# Shaping a helical minibinder against a tetratricopeptide repeat protein

The target was a tetratricopeptide repeat protein from Pseudomonadota, or possibly one domain of it. Its binding site was largely helical, with charged residues, notably arginines, surrounding alanines and glutamines.

Target sequence: MRPSFILLLLLTLLAGCETVQKGVDHITDSLDFEKARAKAQESALPTAEARLKSGIAQYEEGNYALAQRTLQGSLAEGLVSRTDQARAYKYLAFIYCVTDRIAQCRQEFSNALSADPKFTLTAAEAGHPTWGPVFRSVSNRR

Starting binder, 63 residues: NSSKEEIERLEKETFDTLRVIFFVLDKLARESKSEKVRETAEAMFEIADEVLDTADKIFDALA

Co-folded model of the target and the binder:
């Protein structure tokens, strides 16, 4: 049985939970004024591009767990440009490589190249002793 | 070699699945109005991250 079966069980448990529906119903039972105010404030929520910027800053501060989550969120929100998509994948690869998740590091560099075929590392980035060799390995197979 | 190609396919399939799980958990933790749902999603995120780390070690060893 593949590892995916265990992950599907986790998804099924979460998807079967009525807790998300209770949250929606509770908001609906709130006053109509609060619904209108929440809608107006929703337009001020961070964009996928703002989340990308935050994730990069978190990476630069060394907060890799938060950066990973924020960068994944930017991709989930839907980055508009291929360049921004590849950039999110690049920083995820950096995080995975420096936290000893080499298989994921390879996969994220592959994702960056798939999102933007022009993607590459700067000379400074390519010289990094951990992710530089990994990127060359992925790039040379394409 | 066909077994290497099959391992690479399983690796991609596994990490693609994990990305979907992270996506769902992150949405629940950020967007749910229920504190209990947010807390549960955070706990599940930590478990999924441990699974990710284990899967990473397995596929790196097989590479």

The binder laid two helices across this site. All structures and binding outcomes described here came from computation, and none was measured. Each step mutated the incumbent, meaning the best design so far, so mutated residues always belonged to the binder.

## 1. Phe15 and Arg19

Tyrosine in place of Phe15, with lysine in place of Arg19, was likely a major setback. Phe15 had rested against target Ala103, Gln104 and Gln107, while Arg19 had hydrogen-bonded to target Gln72 and formed a salt bridge with target Glu108. The variant could not be placed reliably. The added hydroxyl may have fitted poorly, or lysine may have failed to reach both partners.

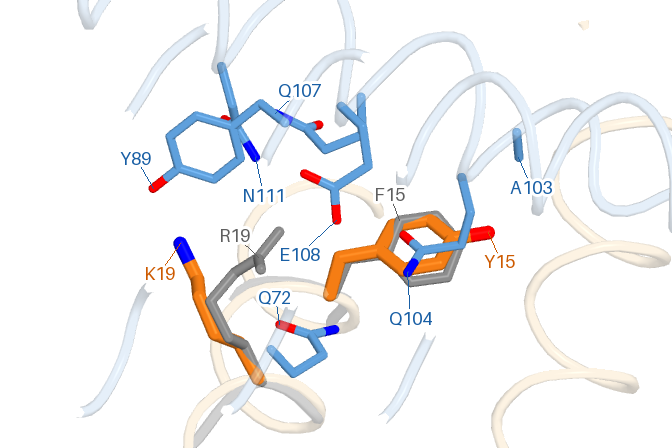
Tyrosine in place of Phe15 and lysine in place of Arg19, overlaid on the earlier pose near target Gln72, Gln104 and Glu108, with old side chains gray, new ones orange and target residues blue. These views use one predicted model apiece and draw its polar contacts as dashes; the text follows the consensus of the predictions, so the two can differ.

## 2. Lys33

With valine in place of Lys33, the complex showed essentially unchanged predicted binding. The binder shifted, but neither side chain at this loop position kept a lasting contact with the target. Lysine stayed.

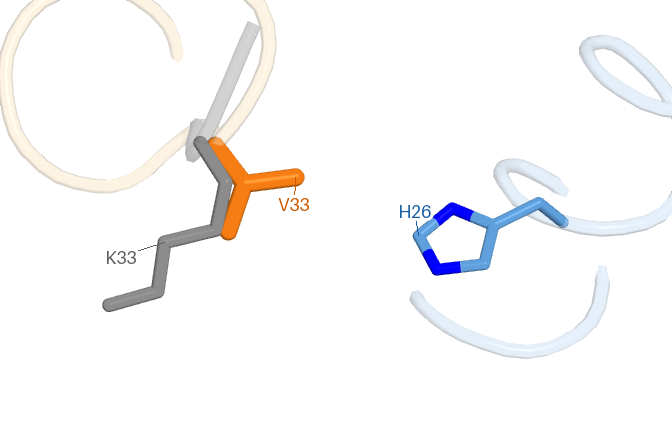
Valine in place of Lys33, with target His26 and the old binder overlaid on the new pose.

## 3. Glu8

The variant with glutamine in place of Glu8 looked, as modelled, neither better nor worse than the incumbent. A salt bridge to target Arg141 disappeared, while binder Lys12 settled against target Gln107. Either the bridge contributed little or the new packing offset its loss. Glutamate stayed.

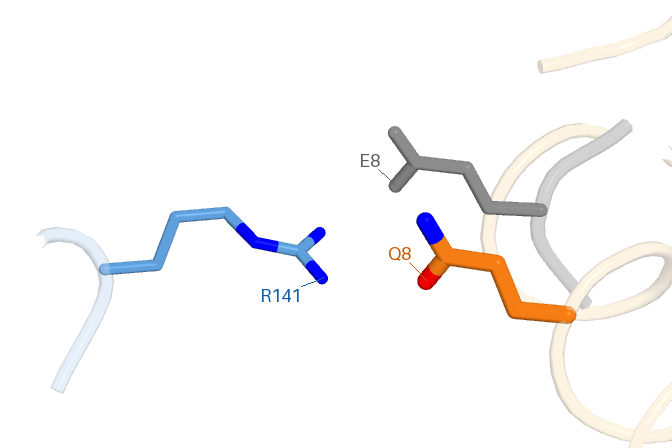
Glutamine in place of Glu8, near target Arg141.

## 4. Arg19 and Leu25

Serine in place of Arg19, with valine in place of Leu25, was predicted to be a severe setback. No dependable binding arrangement emerged. Serine, short and neutral, probably could not reproduce arginine's links to target Gln72 and Glu108. Leu25 had no regular target partner, but its mutation may also have contributed.

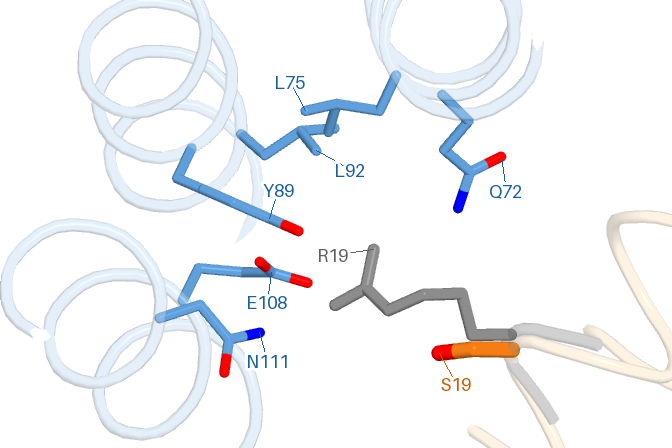
Serine in place of Arg19, near target Gln72, Leu75 and Glu108.

## 5. Val20 and Glu42

With proline in place of Val20 and lysine in place of Glu42, the complex showed greatly impaired predicted binding. Its geometry became uncertain. Val20 had not engaged the target consistently, but proline can disrupt a helix. Lysine, meanwhile, put a positive charge where Glu42 had paired with target Arg69. Either could explain the loss.

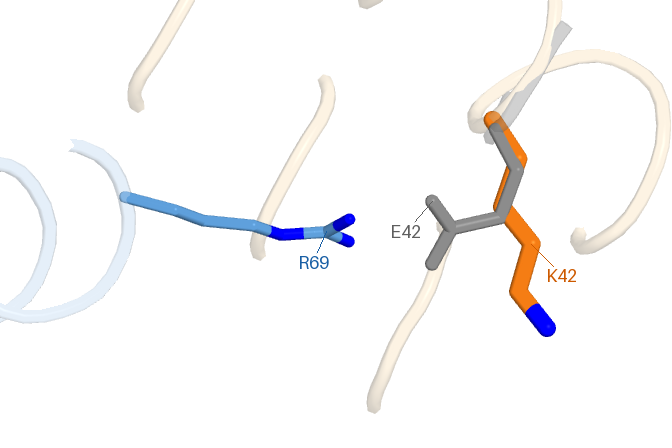
Lysine in place of Glu42, overlaid on the earlier pose near target Arg69.

## 6. Phe15 and Asp53

The variant with tyrosine in place of Phe15 and glutamate in place of Asp53 looked like a far worse binder in the prediction. It found no convincing position on the target. Glutamate preserved the charge that had paired with target Arg101, but lengthened its reach. Tyr15 had now appeared in two heavy losses, suggesting that the target's Ala103 patch preferred phenylalanine, although neither step isolated it.

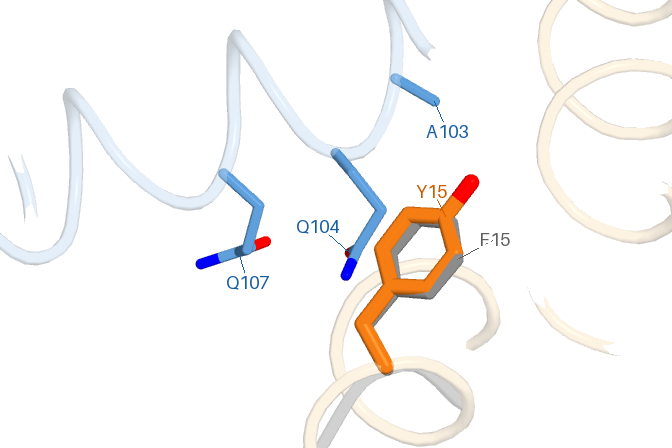
Tyrosine in place of Phe15, overlaid on the earlier pose near target Ala103, Gln104 and Gln107.

## 7. Asp49 and Phe59

Glutamine in place of Asp49, with tyrosine in place of Phe59, was likely a large setback. The binder's placement became unreliable. Asp49 had formed a salt bridge with target Arg101, whereas Phe59 had only grazed target Ala103 and Arg106. Losing the charge was a plausible cause, though tyrosine could not be excluded.

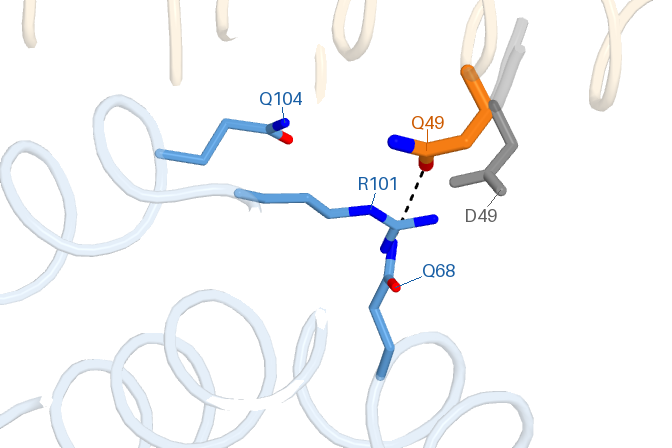
Glutamine in place of Asp49, near target Gln68, Arg101 and Gln104.

## 8. Leu25

With arginine in place of Leu25, the complex showed severely impaired computed binding, and no trustworthy arrangement remained. Interface contacts did not explain this, since Leu25 had no persistent ones. A charge here may have disturbed the packing between the binder's own helices. The starting design was still the incumbent.

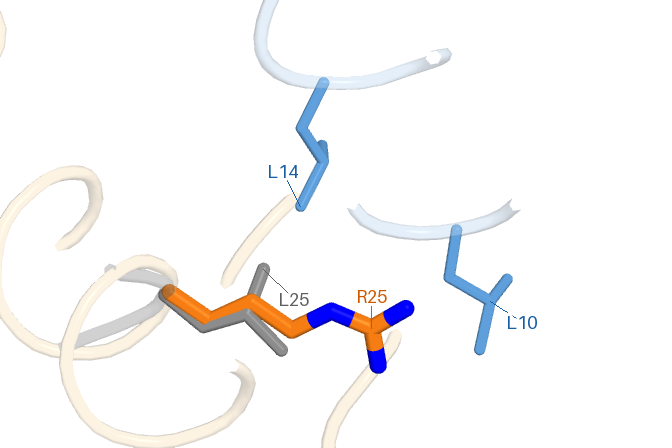
Arginine in place of Leu25, overlaid on the earlier pose with target Leu10 and Leu14.

## 9. Phe23 and Thr40

The variant with tyrosine in place of Phe23 and lysine in place of Thr40 looked, as modelled, like a better binder than the incumbent. Phe23 had leaned on target Ala76, and Tyr23 also reached target Glu77, a polar neighbour that plausibly suited its hydroxyl. Neither residue at position 40 held a target contact. The binder shifted, and its Lys57 lost a salt bridge to target Asp100. Both mutations were carried forward, their separate contributions unknown.

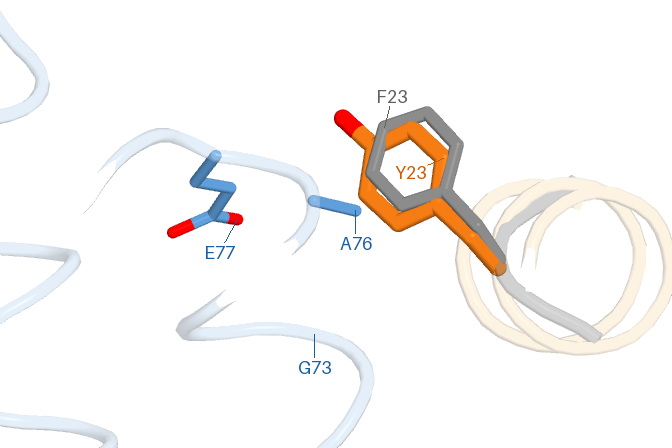
Tyrosine in place of Phe23, near target Ala76 and Glu77, with the old binder overlaid on the new pose.

## 10. Glu46 and Ile47

Proline in place of Glu46, with valine in place of Ile47, was likely an improvement. Neither position engaged the target steadily before or after, so direct contacts offered no explanation. The binder moved, perhaps because its second helix was subtly reshaped. This variant became the incumbent.

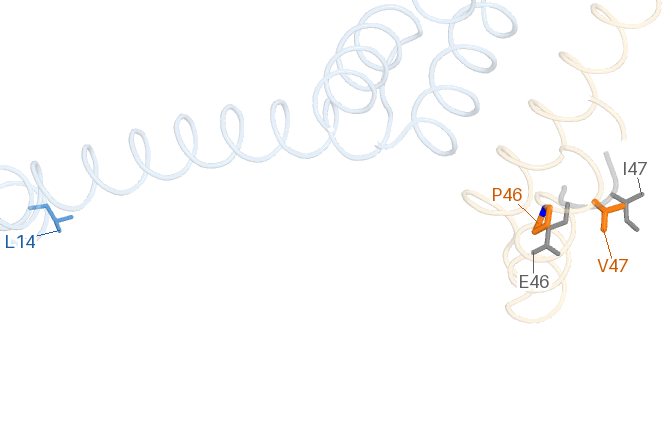
Proline in place of Glu46 and valine in place of Ile47, with target Leu14.

## 11. Asp49 and Leu52

With leucine in place of Asp49 and asparagine in place of Leu52, the complex showed much weaker predicted binding. Leu49 merely brushed target Ala65, Gln68 and Arg101, forfeiting the salt bridge to that arginine. Asn52 exchanged packing against target Tyr96, Arg101 and Gln104 for a hydrogen bond to the glutamine. As the binder shifted, its Asp53 also lost its bridge to target Arg101. Gains elsewhere, including binder Lys57's restored salt bridge, apparently could not compensate.

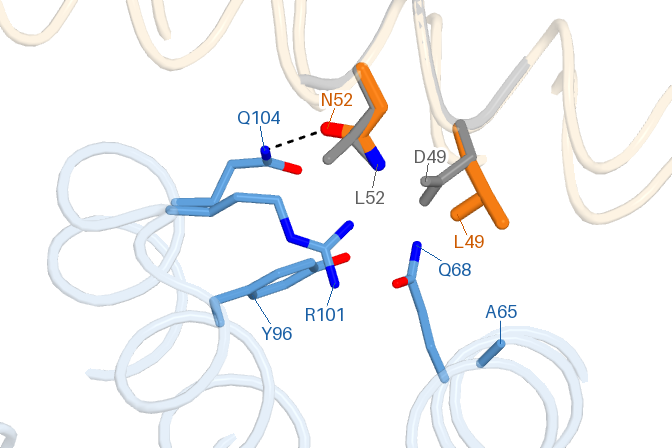
Leucine in place of Asp49 and asparagine in place of Leu52, near target Tyr96, Arg101 and Gln104, with the old binder overlaid on the new pose.

## 12. Glu42

The variant with aspartate in place of Glu42 looked like a worse binder in the prediction. The salt bridge to target Arg69 survived, so no lost contact accounted for the decline. The shorter side chain may have made that bridge with poorer geometry.

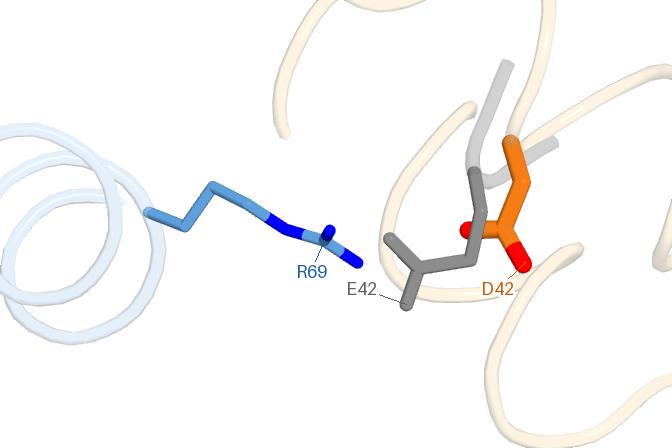
Aspartate in place of Glu42, near target Arg69.

## 13. Asp53

Tyrosine in place of Asp53 was likely a setback. Tyrosine lay against target Asp100 and Arg101 and hydrogen-bonded to the former, which also regained its bridge with binder Lys57. However, the salt bridge from position 53 to target Arg101 vanished, and binder Leu52 left target Tyr96. These losses seemingly outweighed the gains.

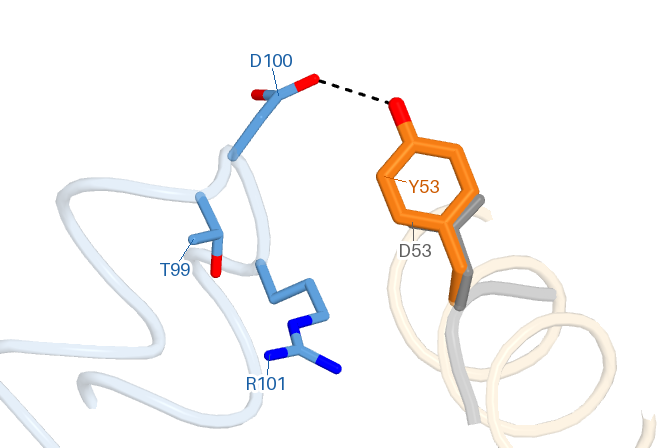
Tyrosine in place of Asp53, near target Asp100 and Arg101.

## 14. Phe45 and Ala63

With tyrosine in place of Phe45 and threonine in place of Ala63, the complex showed impaired predicted binding. The ring still lay against target Arg69, and Thr63 hydrogen-bonded to target Arg106, which alanine had scarcely reached. The contacts left the decline unexplained, though withdrawing hydroxyls from water can carry a cost.

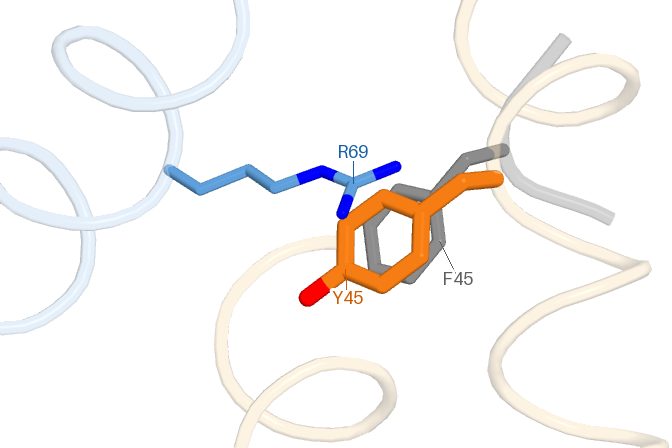
Tyrosine in place of Phe45, near target Arg69.

## 15. Tyr23 and Asp49

The variant with aspartate in place of Tyr23 and glutamate in place of Asp49 looked, as modelled, like a far worse binder. Aromatic packing against target Ala76 and Glu77 gave way to glancing contact with target Gly73 and Ala76, and target Glu77 may have repelled the new acid. Glu49 kept the bridge to target Arg101, but binder Leu52 lost target Tyr96. The incumbent from step 10 stood.

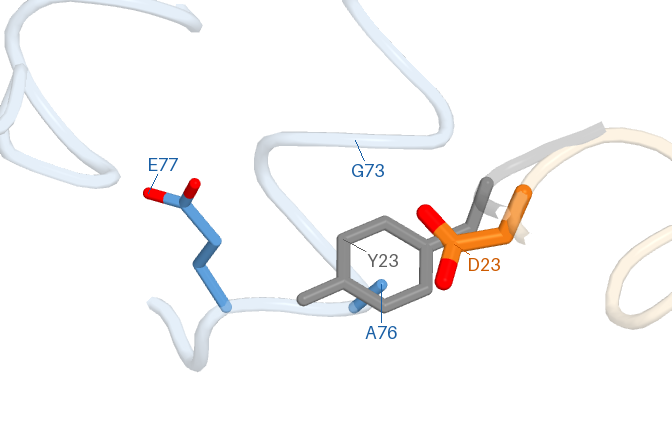
Aspartate in place of Tyr23, near target Gly73, Ala76 and Glu77.

## 16. Glu11

Glutamine in place of Glu11 was likely an improvement. Glu11 had paired with target Arg106 in the starting design, but in the incumbent it only skimmed target Ala103. Gln11 hydrogen-bonded to target Gln107, perhaps helped by an amide's ability to both donate and accept. The mutation was kept.

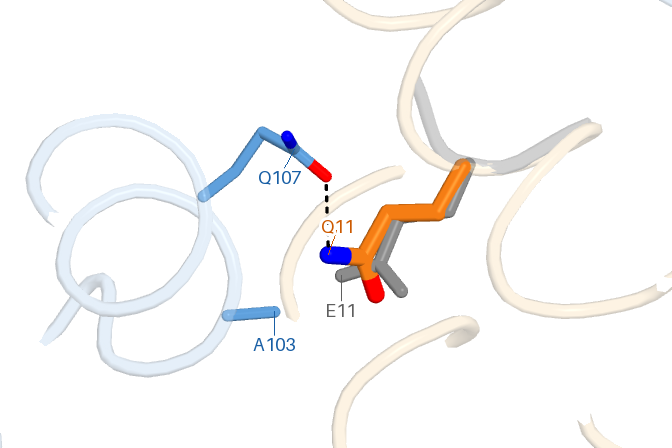
Glutamine in place of Glu11, near target Ala103 and Gln107, with the old binder overlaid on the new pose.

## What this target wanted

The best design carried Gln11, Tyr23, Lys40, Pro46 and Val47, and was predicted to bind far better than the starting design.

Final sequence: NSSKEEIERLQKETFDTLRVIFYVLDKLARESKSEKVREKAEAMFPVADEVLDTADKIFDALA

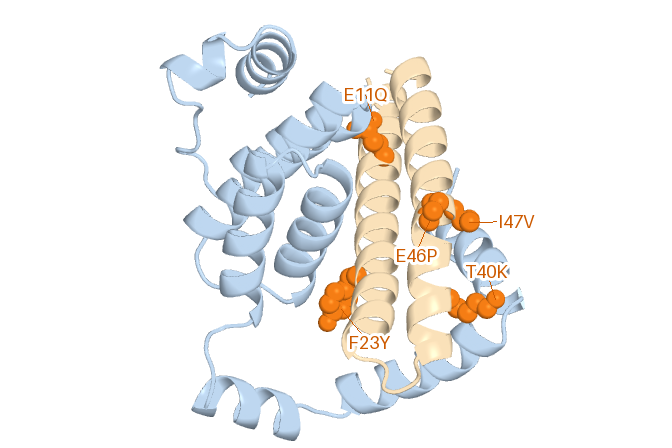
The final complex, with the target pale blue, the binder pale orange and side chains that differ from the start as orange spheres.

The predictions favored binder acids facing the target's arginines: Asp49 and Asp53 at target Arg101, and glutamate over aspartate at position 42, opposite target Arg69. Three other binder acids made contacts but were never varied. Asp26 paired with target Arg51 and Arg69, Asp60 paired with target Arg106, and Asp56 hydrogen-bonded to the target backbone from Ile102 to Gln104. The charge on binder Glu8 appeared dispensable.

The favored binder also used Phe15, Phe45 and Leu52 for nonpolar packing, Arg19 to span target Gln72 and Glu108, and Gln11 to meet target Gln107. Its Tyr23 covered target Ala76 and, in the final complex, hydrogen-bonded to target Glu77. Of these positions, only 11 was varied alone.

The predictions disfavored arginine at binder position 25 and the loss of acids facing target Arg101. Paired mutations also cautioned against hydroxyls on binder Phe15 or Phe45, a shorter residue at 19, proline at 20, an acid at 23 and a polar residue at 52. An added hydrogen bond did not rescue variants that gave up both a salt bridge to target Arg101 and packing against target Tyr96.